# Fitting a small binder to a glycosyl hydrolase domain

Charged side chains give up favorable contacts with water when they enter an interface, while nonpolar ones generally benefit from being covered. This site on a Prasinovirus protein, the Asl1-like glycosyl hydrolase catalytic domain-containing protein, presents both kinds. Its acids and bases lie among tryptophans, next to helices bearing leucine, proline and threonine.

Target sequence: MKKGLVYGNDGTASTKVAAVNAAWHYNWNTTLPAGISVPYVPQIWGLKTLPMIQTNGLNSDVAGYDHVLLGYNEPDGAKQSNITVADAIAYWPTLEATGRRLGSPATAGNPTAANSWLSQFMALAKTNNYRVDFICVHWYAPPNAKSFLAEIDAIYAMYQLPIWITEFSPADWNATATTPAKFTSQDAINFMNTVIPALNSRDYVERYTWKTRTTEDVNLGFAALFNDDGSLTAVGETYAGL

The starting design is a 73-residue minibinder: GPPDPDKEENLQKQLNAPEVQFTKNLEKAVKTGDVAKVFEDFIKAQGPKGKKQLKNMLPIVLKYLKDLKGIDL

In silico complex, binder last:
Amino acid sequence: MKKGLVYGNDGTASTKVAAVNAAWHYNWNTTLPAGISVPYVPQIWGLKTLPMIQTNGLNSDVAGYDHVLLGYNEPDGAKQSNITVADAIAYWPTLEATGRRLGSPATAGNPTAANSWLSQFMALAKTNNYRVDFICVHWYAPPNAKSFLAEIDAIYAMYQLPIWITEFSPADWNATATTPAKFTSQDAINFMNTVIPALNSRDYVERYTWKTRTTEDVNLGFAALFNDDGSLTAVGETYAGL
Amino acid sequence: GPPDPDKEENLQKQLNAPEVQFTKNLEKAVKTGDVAKVFEDFIKAQGPKGKKQLKNMLPIVLKYLKDLKGIDL
């Protein structure tokens, strides 16, 4: 199964992973939380967290861990891992040394844009004969299923590697505290019911995980999987059933 | 887009990890001349596993300090 869950709060992770019937999970970190039986995927968030490779012995197989390693989180974002392409390349051999399948850095920006951070990184990886085994994608936009699937197909066409969609959700980035999001939970459900079966049918899409925030989040709240008490929203029930 | 509390919470846990703190403390200690104390404090804080943990992470830490901070230990 391709469906996963990403989360930040380890204390609620086991209940949430089970509630949505996720087949894998990650948390931007290298440490597996207790009580989760499906495979954990470790990540090297950025250059400052490189020493975390040894925290759980990522140079060897680890019980409960999938044999993969996700690359840097949004290195093109100044408020994210914030890594130049040159520095990202300089440290890529440290990730290669784990022997794990390597997911590309997942960029905040469009990976198919001209001179994108990812296109520059992948060109230099090729020049240095460095291994990248799959492309990691983050996507946030209005809930347009055709546009979403076209963007995923275009990323595959450009990079010719398997794809993991490690964060995605419908979003209204124009919403504010005084101007509510213009989409509803039903819009998120309709989007999800269209795109998840389509992702499951694409052989080059290996894994995906919806990105959830609280129901009160101004930009993504309409697409939240969980209520504040941890119970599933209608969107969460839809995700669990797919 | 606006900050994600879940991502921020997880990042703070990672930045407080002993390995990350060791790297930060070692960078600072190069200026003070008390590098040995940073090693000793890490081993003491981590207990029986501390020497092995230090041995395993040190190549990564030293490469980071040399290449990105200009510190050659």

Every structure and outcome here is a computed prediction, and no binding has been measured. Each variant is compared with the reference, the best design up to that point.

## 1. Valine in place of Pro2

The modeled complex suggests that valine in place of Pro2 loosens binding. In the binder's N-terminal loop, proline rests against the target's Trp173 and Asn219, and its backbone hydrogen bonds to Arg213. Valine keeps only the hydrogen bond. New contacts from binder Asp6 and Asp67 do not compensate, perhaps because valine, branched close to the backbone, suits this loop poorly. Proline stays.

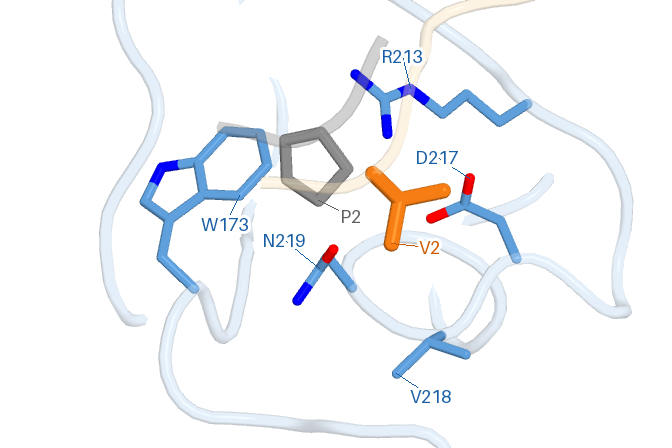
Valine (orange) in place of Pro2 (gray), with target residues including Trp173, Arg213 and Asn219 in blue. Only one of the repeated predictions is pictured each time, with dashes for its possible hydrogen bonds; a bond that most other predictions lack is treated as absent in the text.

## 2. Phenylalanine in place of Lys63

With phenylalanine in place of Lys63, the prediction is that this binder will hold the target less tightly. Both residues lie against the target's Tyr91 from helix 4, but only lysine also makes a backbone hydrogen bond to it. The ring may shift the helix enough to break that bond. The edit is dropped.

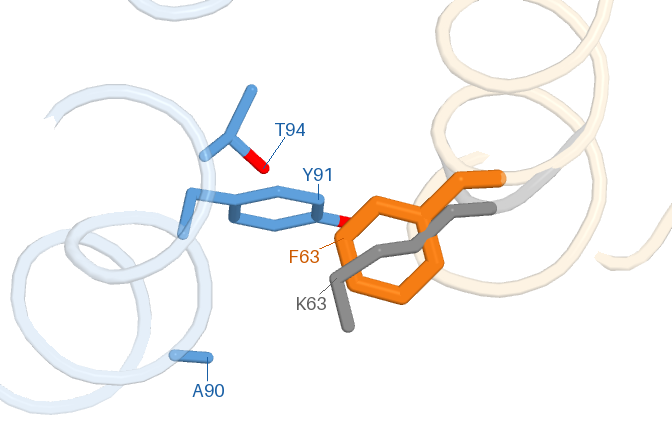
Phenylalanine in place of Lys63, beside target Ala90, Tyr91 and Thr94.

## 3. Leucine in place of Asp4

The variant with leucine in place of Asp4 is predicted to underperform the reference by a wide margin. This loop aspartate forms salt bridges with the target's Lys211 and Arg213. Leucine has a similar shape but no charge to offer them, a likely reason why the binder can no longer be placed reliably. Aspartate remains.

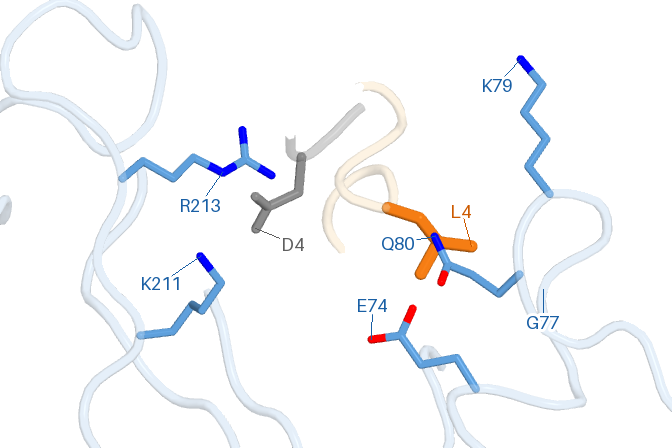
Leucine in place of Asp4, overlaid on the reference pose near target Gln80, Lys211 and Arg213.

## 4. Glutamate in place of Asp4

With glutamate in place of Asp4, the binder is expected to bind much less tightly, and the reference stands. The charge survives, yet the binding geometry becomes uncertain. Pairing with the target's Lys211 and Arg213 apparently depends on reach too, and glutamate is one methylene longer.

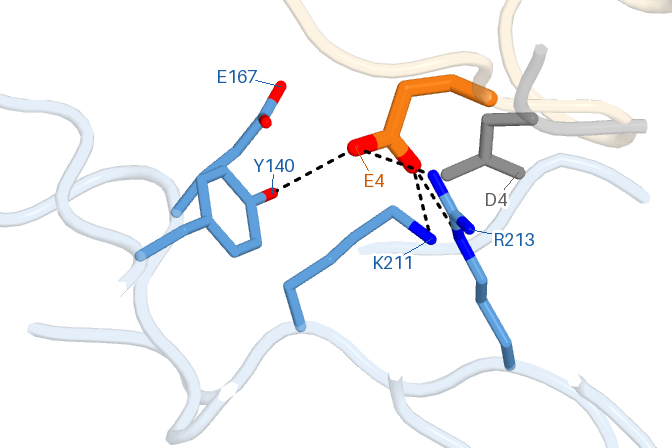
Glutamate in place of Asp4, with target Glu167, Lys211 and Arg213.

## 5. Serine in place of Val61

For serine in place of Val61, predicted binding holds about level. Valine in helix 4 sits against the target's Pro51, which serine only grazes, while binder Asp6 gains a salt bridge to target Lys211. Either the valine contact matters little or the changes offset each other. Without a clear gain, valine is retained.

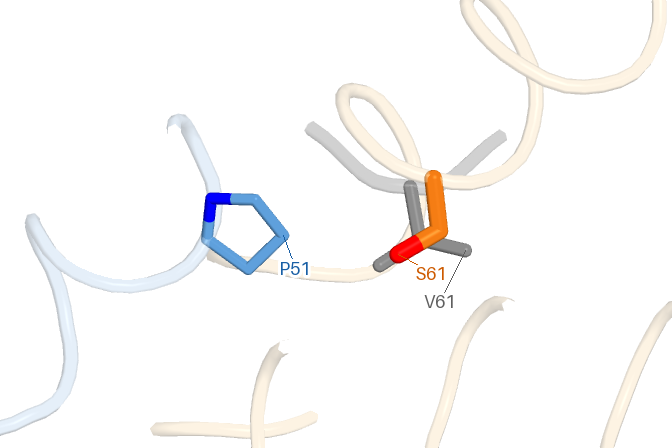
Serine in place of Val61, next to target Pro51.

## 6. Isoleucine in place of Ala17

Modeling suggests that isoleucine in place of Ala17 greatly loosens binding, so alanine stays. It touches the target's Met52 from the loop between binder helices 1 and 2. The bulkier isoleucine may not fit there, though the variant's pose is too uncertain to show a specific clash.

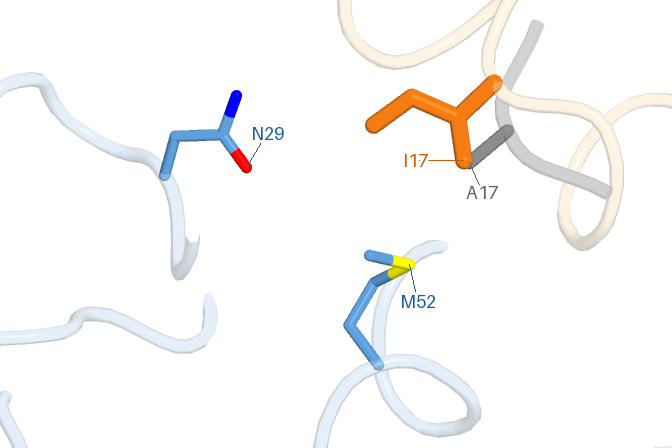
Isoleucine in place of Ala17, near target Asn29 and Met52.

## 7. Glutamate in place of Tyr64

Given glutamate in place of Tyr64, this binder is predicted to bind less tightly. The helix 4 tyrosine covers the target's Leu47, whereas glutamate meets Leu50 and Tyr91. A carboxylate with no positive partner is probably a poor exchange for a ring on this largely nonpolar patch. The reference is unchanged.

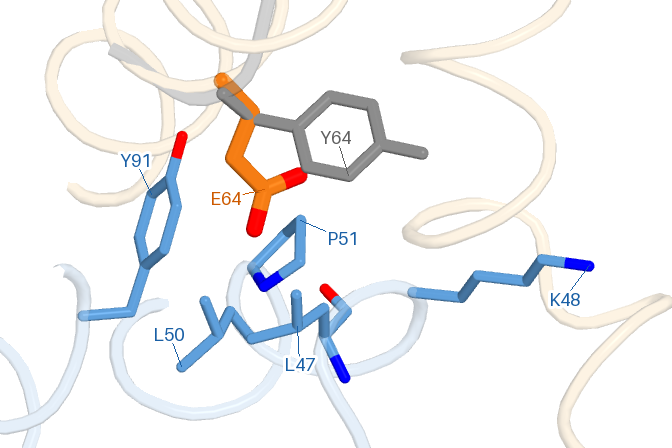
Glutamate in place of Tyr64, among target Leu47, Leu50 and Tyr91.

## 8. Aspartate in place of Val20

Assessed computationally, aspartate in place of Val20 falls far short of the reference and is discarded. Valine in helix 2 nestles against the target's Thr49 and Met52. No dependable pose emerges with aspartate, plausibly because those neutral neighbors cannot repay the cost of stripping water from a charge.

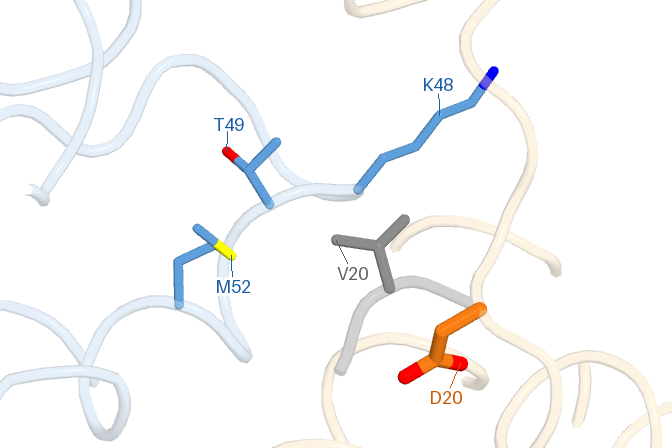
Aspartate in place of Val20, overlaid on the reference pose with target Lys48, Thr49 and Met52.

## 9. Aspartate in place of Lys7

With aspartate in place of Lys7, much weaker binding is expected. From helix 1, lysine lies along the target's Trp28 and Lys211 and forms salt bridges with Glu74 and Glu167. Aspartate is shorter and would repel those acids, which may explain why its complex is poorly defined. Lysine is kept.

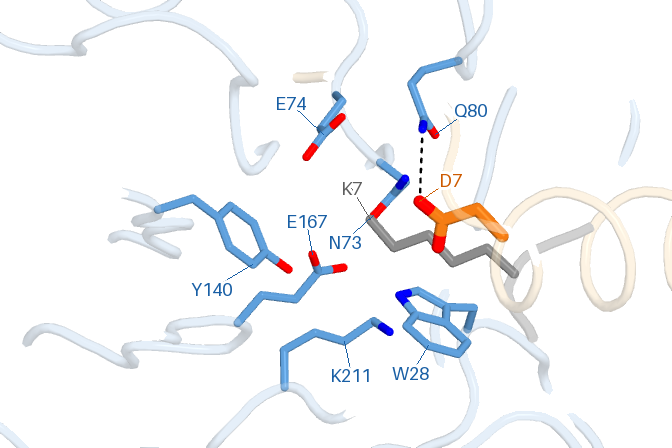
Aspartate in place of Lys7, with target Trp28, Glu74, Glu167 and Lys211.

## 10. Serine in place of Glu19

For serine in place of Glu19, predicted binding improves greatly, and this variant becomes the reference. Glutamate in helix 2 contacts the target's Pro51 and hydrogen bonds to Thr55. Serine keeps the Pro51 contact and gives up the bond.

The surroundings also rearrange. Binder Gln53 now meets target Thr55, binder Met57 reaches Pro51, and binder Asp6 pairs with target Lys211. Meanwhile, binder Ala17 and Val20 leave target Met52, and binder Leu68 leaves target Tyr91. A small, neutral side chain may let the helices settle better against this uncharged spot.

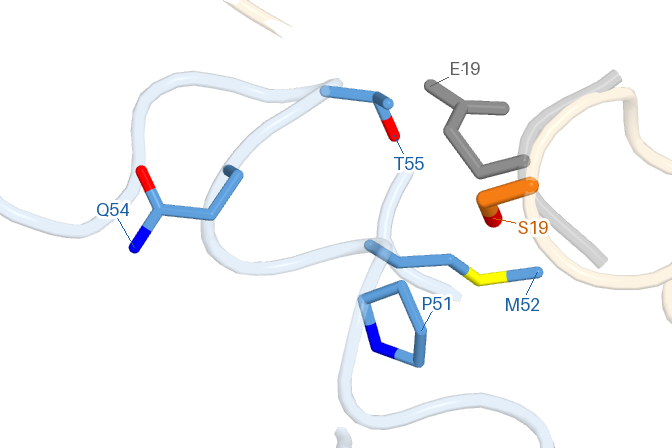
Serine in place of Glu19, beside target Pro51, Met52, Gln54 and Thr55.

## 11. Lysine in place of Leu68

The modeled complex suggests that lysine in place of Leu68 tightens binding. In the new reference, this helix 4 leucine only brushes the target's Leu47 and Asp87. Lysine forms a salt bridge with Asp87, apparently putting an underused position to work. The edit is carried forward with Ser19.

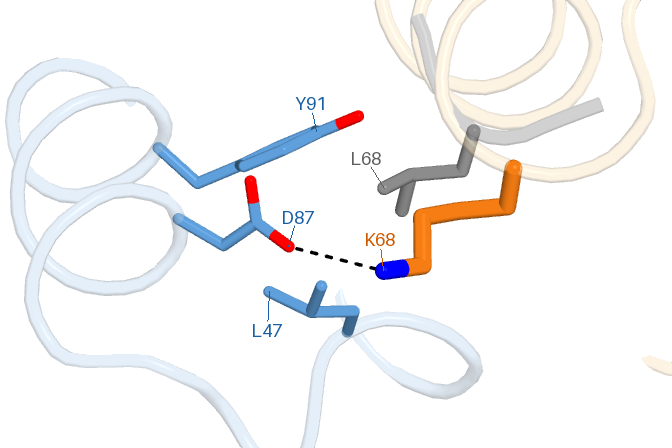
Lysine in place of Leu68, near target Leu47, Asp87 and Tyr91.

## 12. Alanine in place of Asp67

With alanine in place of Asp67, the prediction is that the binder will hold on far less tightly. The helix 4 aspartate hydrogen bonds to the target's Tyr91, which alanine scarcely reaches, and binder Ile60 loses its contact with that ring too. New contacts from binder Lys13, Ile60 and Lys63 do not make up the difference, suggesting that aspartate helps seat the helix. It stays.

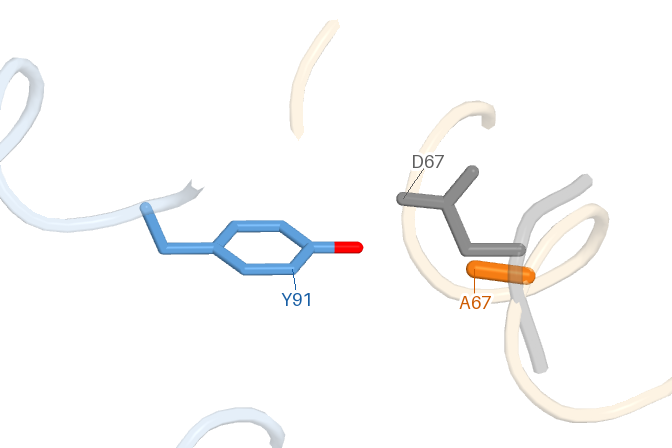
Alanine in place of Asp67, next to target Tyr91.

## 13. Leucine in place of Asp4, alongside Ser19 and Lys68

Assessed in the updated design, leucine in place of Asp4 is predicted to perform far below the reference and is dropped. This time there is a pose to interpret. Leucine merely skims the target's Gln80 and Arg213, and the aspartate's salt bridges to Lys211 and Arg213 are gone. Binder Pro2 also loses hold of target Arg213 and Asn219, so Asp4 seems to anchor the surrounding loop.

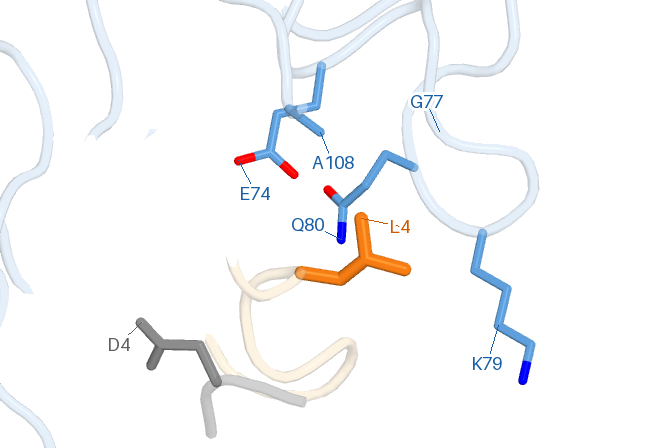
Leucine in place of Asp4, with the earlier binder overlaid on the new pose near target Glu74, Lys79 and Gln80.

## 14. Serine in place of Asn10

With serine in place of Asn10, the binder is expected to bind more tightly. In the reference, this helix 1 asparagine touches the target's Trp28 but has lost its original hydrogen bond to the Asn27 backbone. Serine makes both contacts. Binder Glu9 also meets target Asn9, while binder Lys13 and Asn56 gain hydrogen bonds to the target's Gly8 backbone and Gln54, respectively. The shorter side chain may allow a closer fit, and it joins the reference.

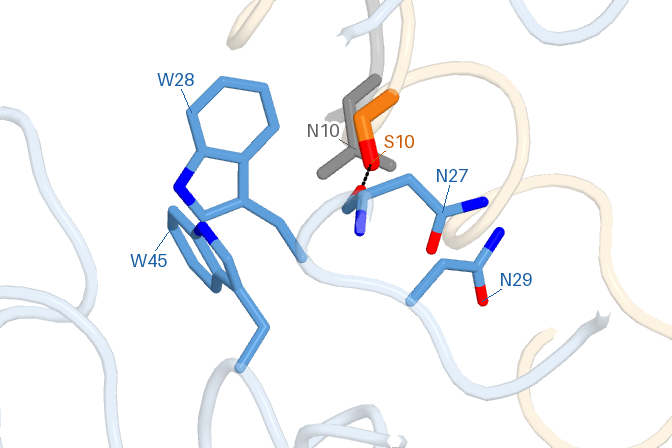
Serine in place of Asn10, with target Asn27, Trp28, Asn29 and Trp45.

## 15. Phenylalanine in place of Pro2

For phenylalanine in place of Pro2, computed binding is about unchanged, so proline remains. Like valine earlier, phenylalanine keeps the backbone hydrogen bond to the target's Arg213 and loses the packing against Trp173 and Asn219. That packing therefore seems dispensable, at least in this reference. The contacts do not explain why the two substitutions fare differently.

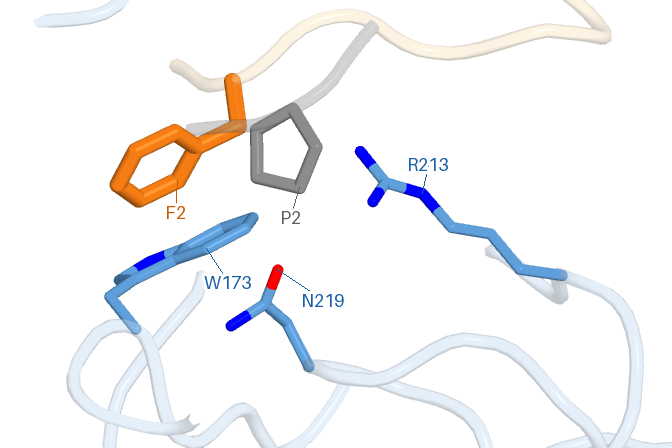
Phenylalanine in place of Pro2, near target Trp173, Arg213 and Asn219.

## What this target wants

The best design carries serine in place of Glu19, lysine in place of Leu68 and serine in place of Asn10. Its interface is modeled with confidence, and its predicted binding is far better than that of the starting design.

Final sequence: GPPDPDKEESLQKQLNAPSVQFTKNLEKAVKTGDVAKVFEDFIKAQGPKGKKQLKNMLPIVLKYLKDKKGIDL

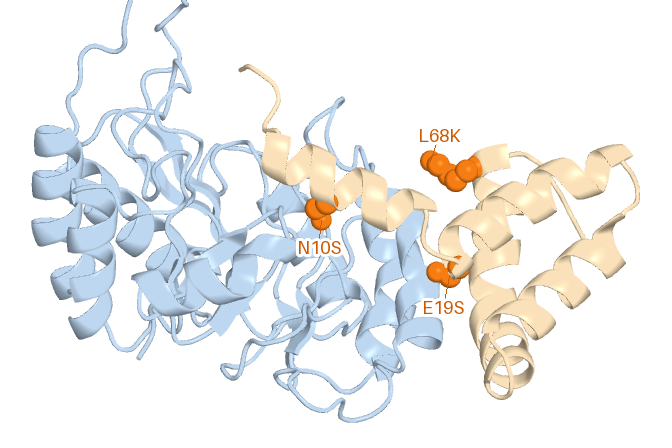
The final complex, with the target in pale blue, the binder in pale orange and the side chains that differ from the start as orange spheres.

Near the binder's N-terminus, the predictions favor precisely matched charges: aspartate at position 4 for the target's Lys211 and Arg213, and lysine at 7 for its Glu74 and Glu167. Further along, they favor compact, neutral side chains: serine at 10 and 19, alanine at 17 and valine at 20.

On helix 4, they favor Lys63 and Asp67 for hydrogen bonding to target Tyr91, Tyr64 for covering target Leu47, and Lys68 for pairing with target Asp87. There is some freedom elsewhere, since binder position 61 tolerates serine and position 2 tolerates phenylalanine, though valine there fares worse.

The predictions argue against lengthening or neutralizing the binder's Asp4, reversing the charge at 7, adding bulk at 17, putting an acid at 20 or 64, using phenylalanine at 63, or trimming Asp67 to alanine.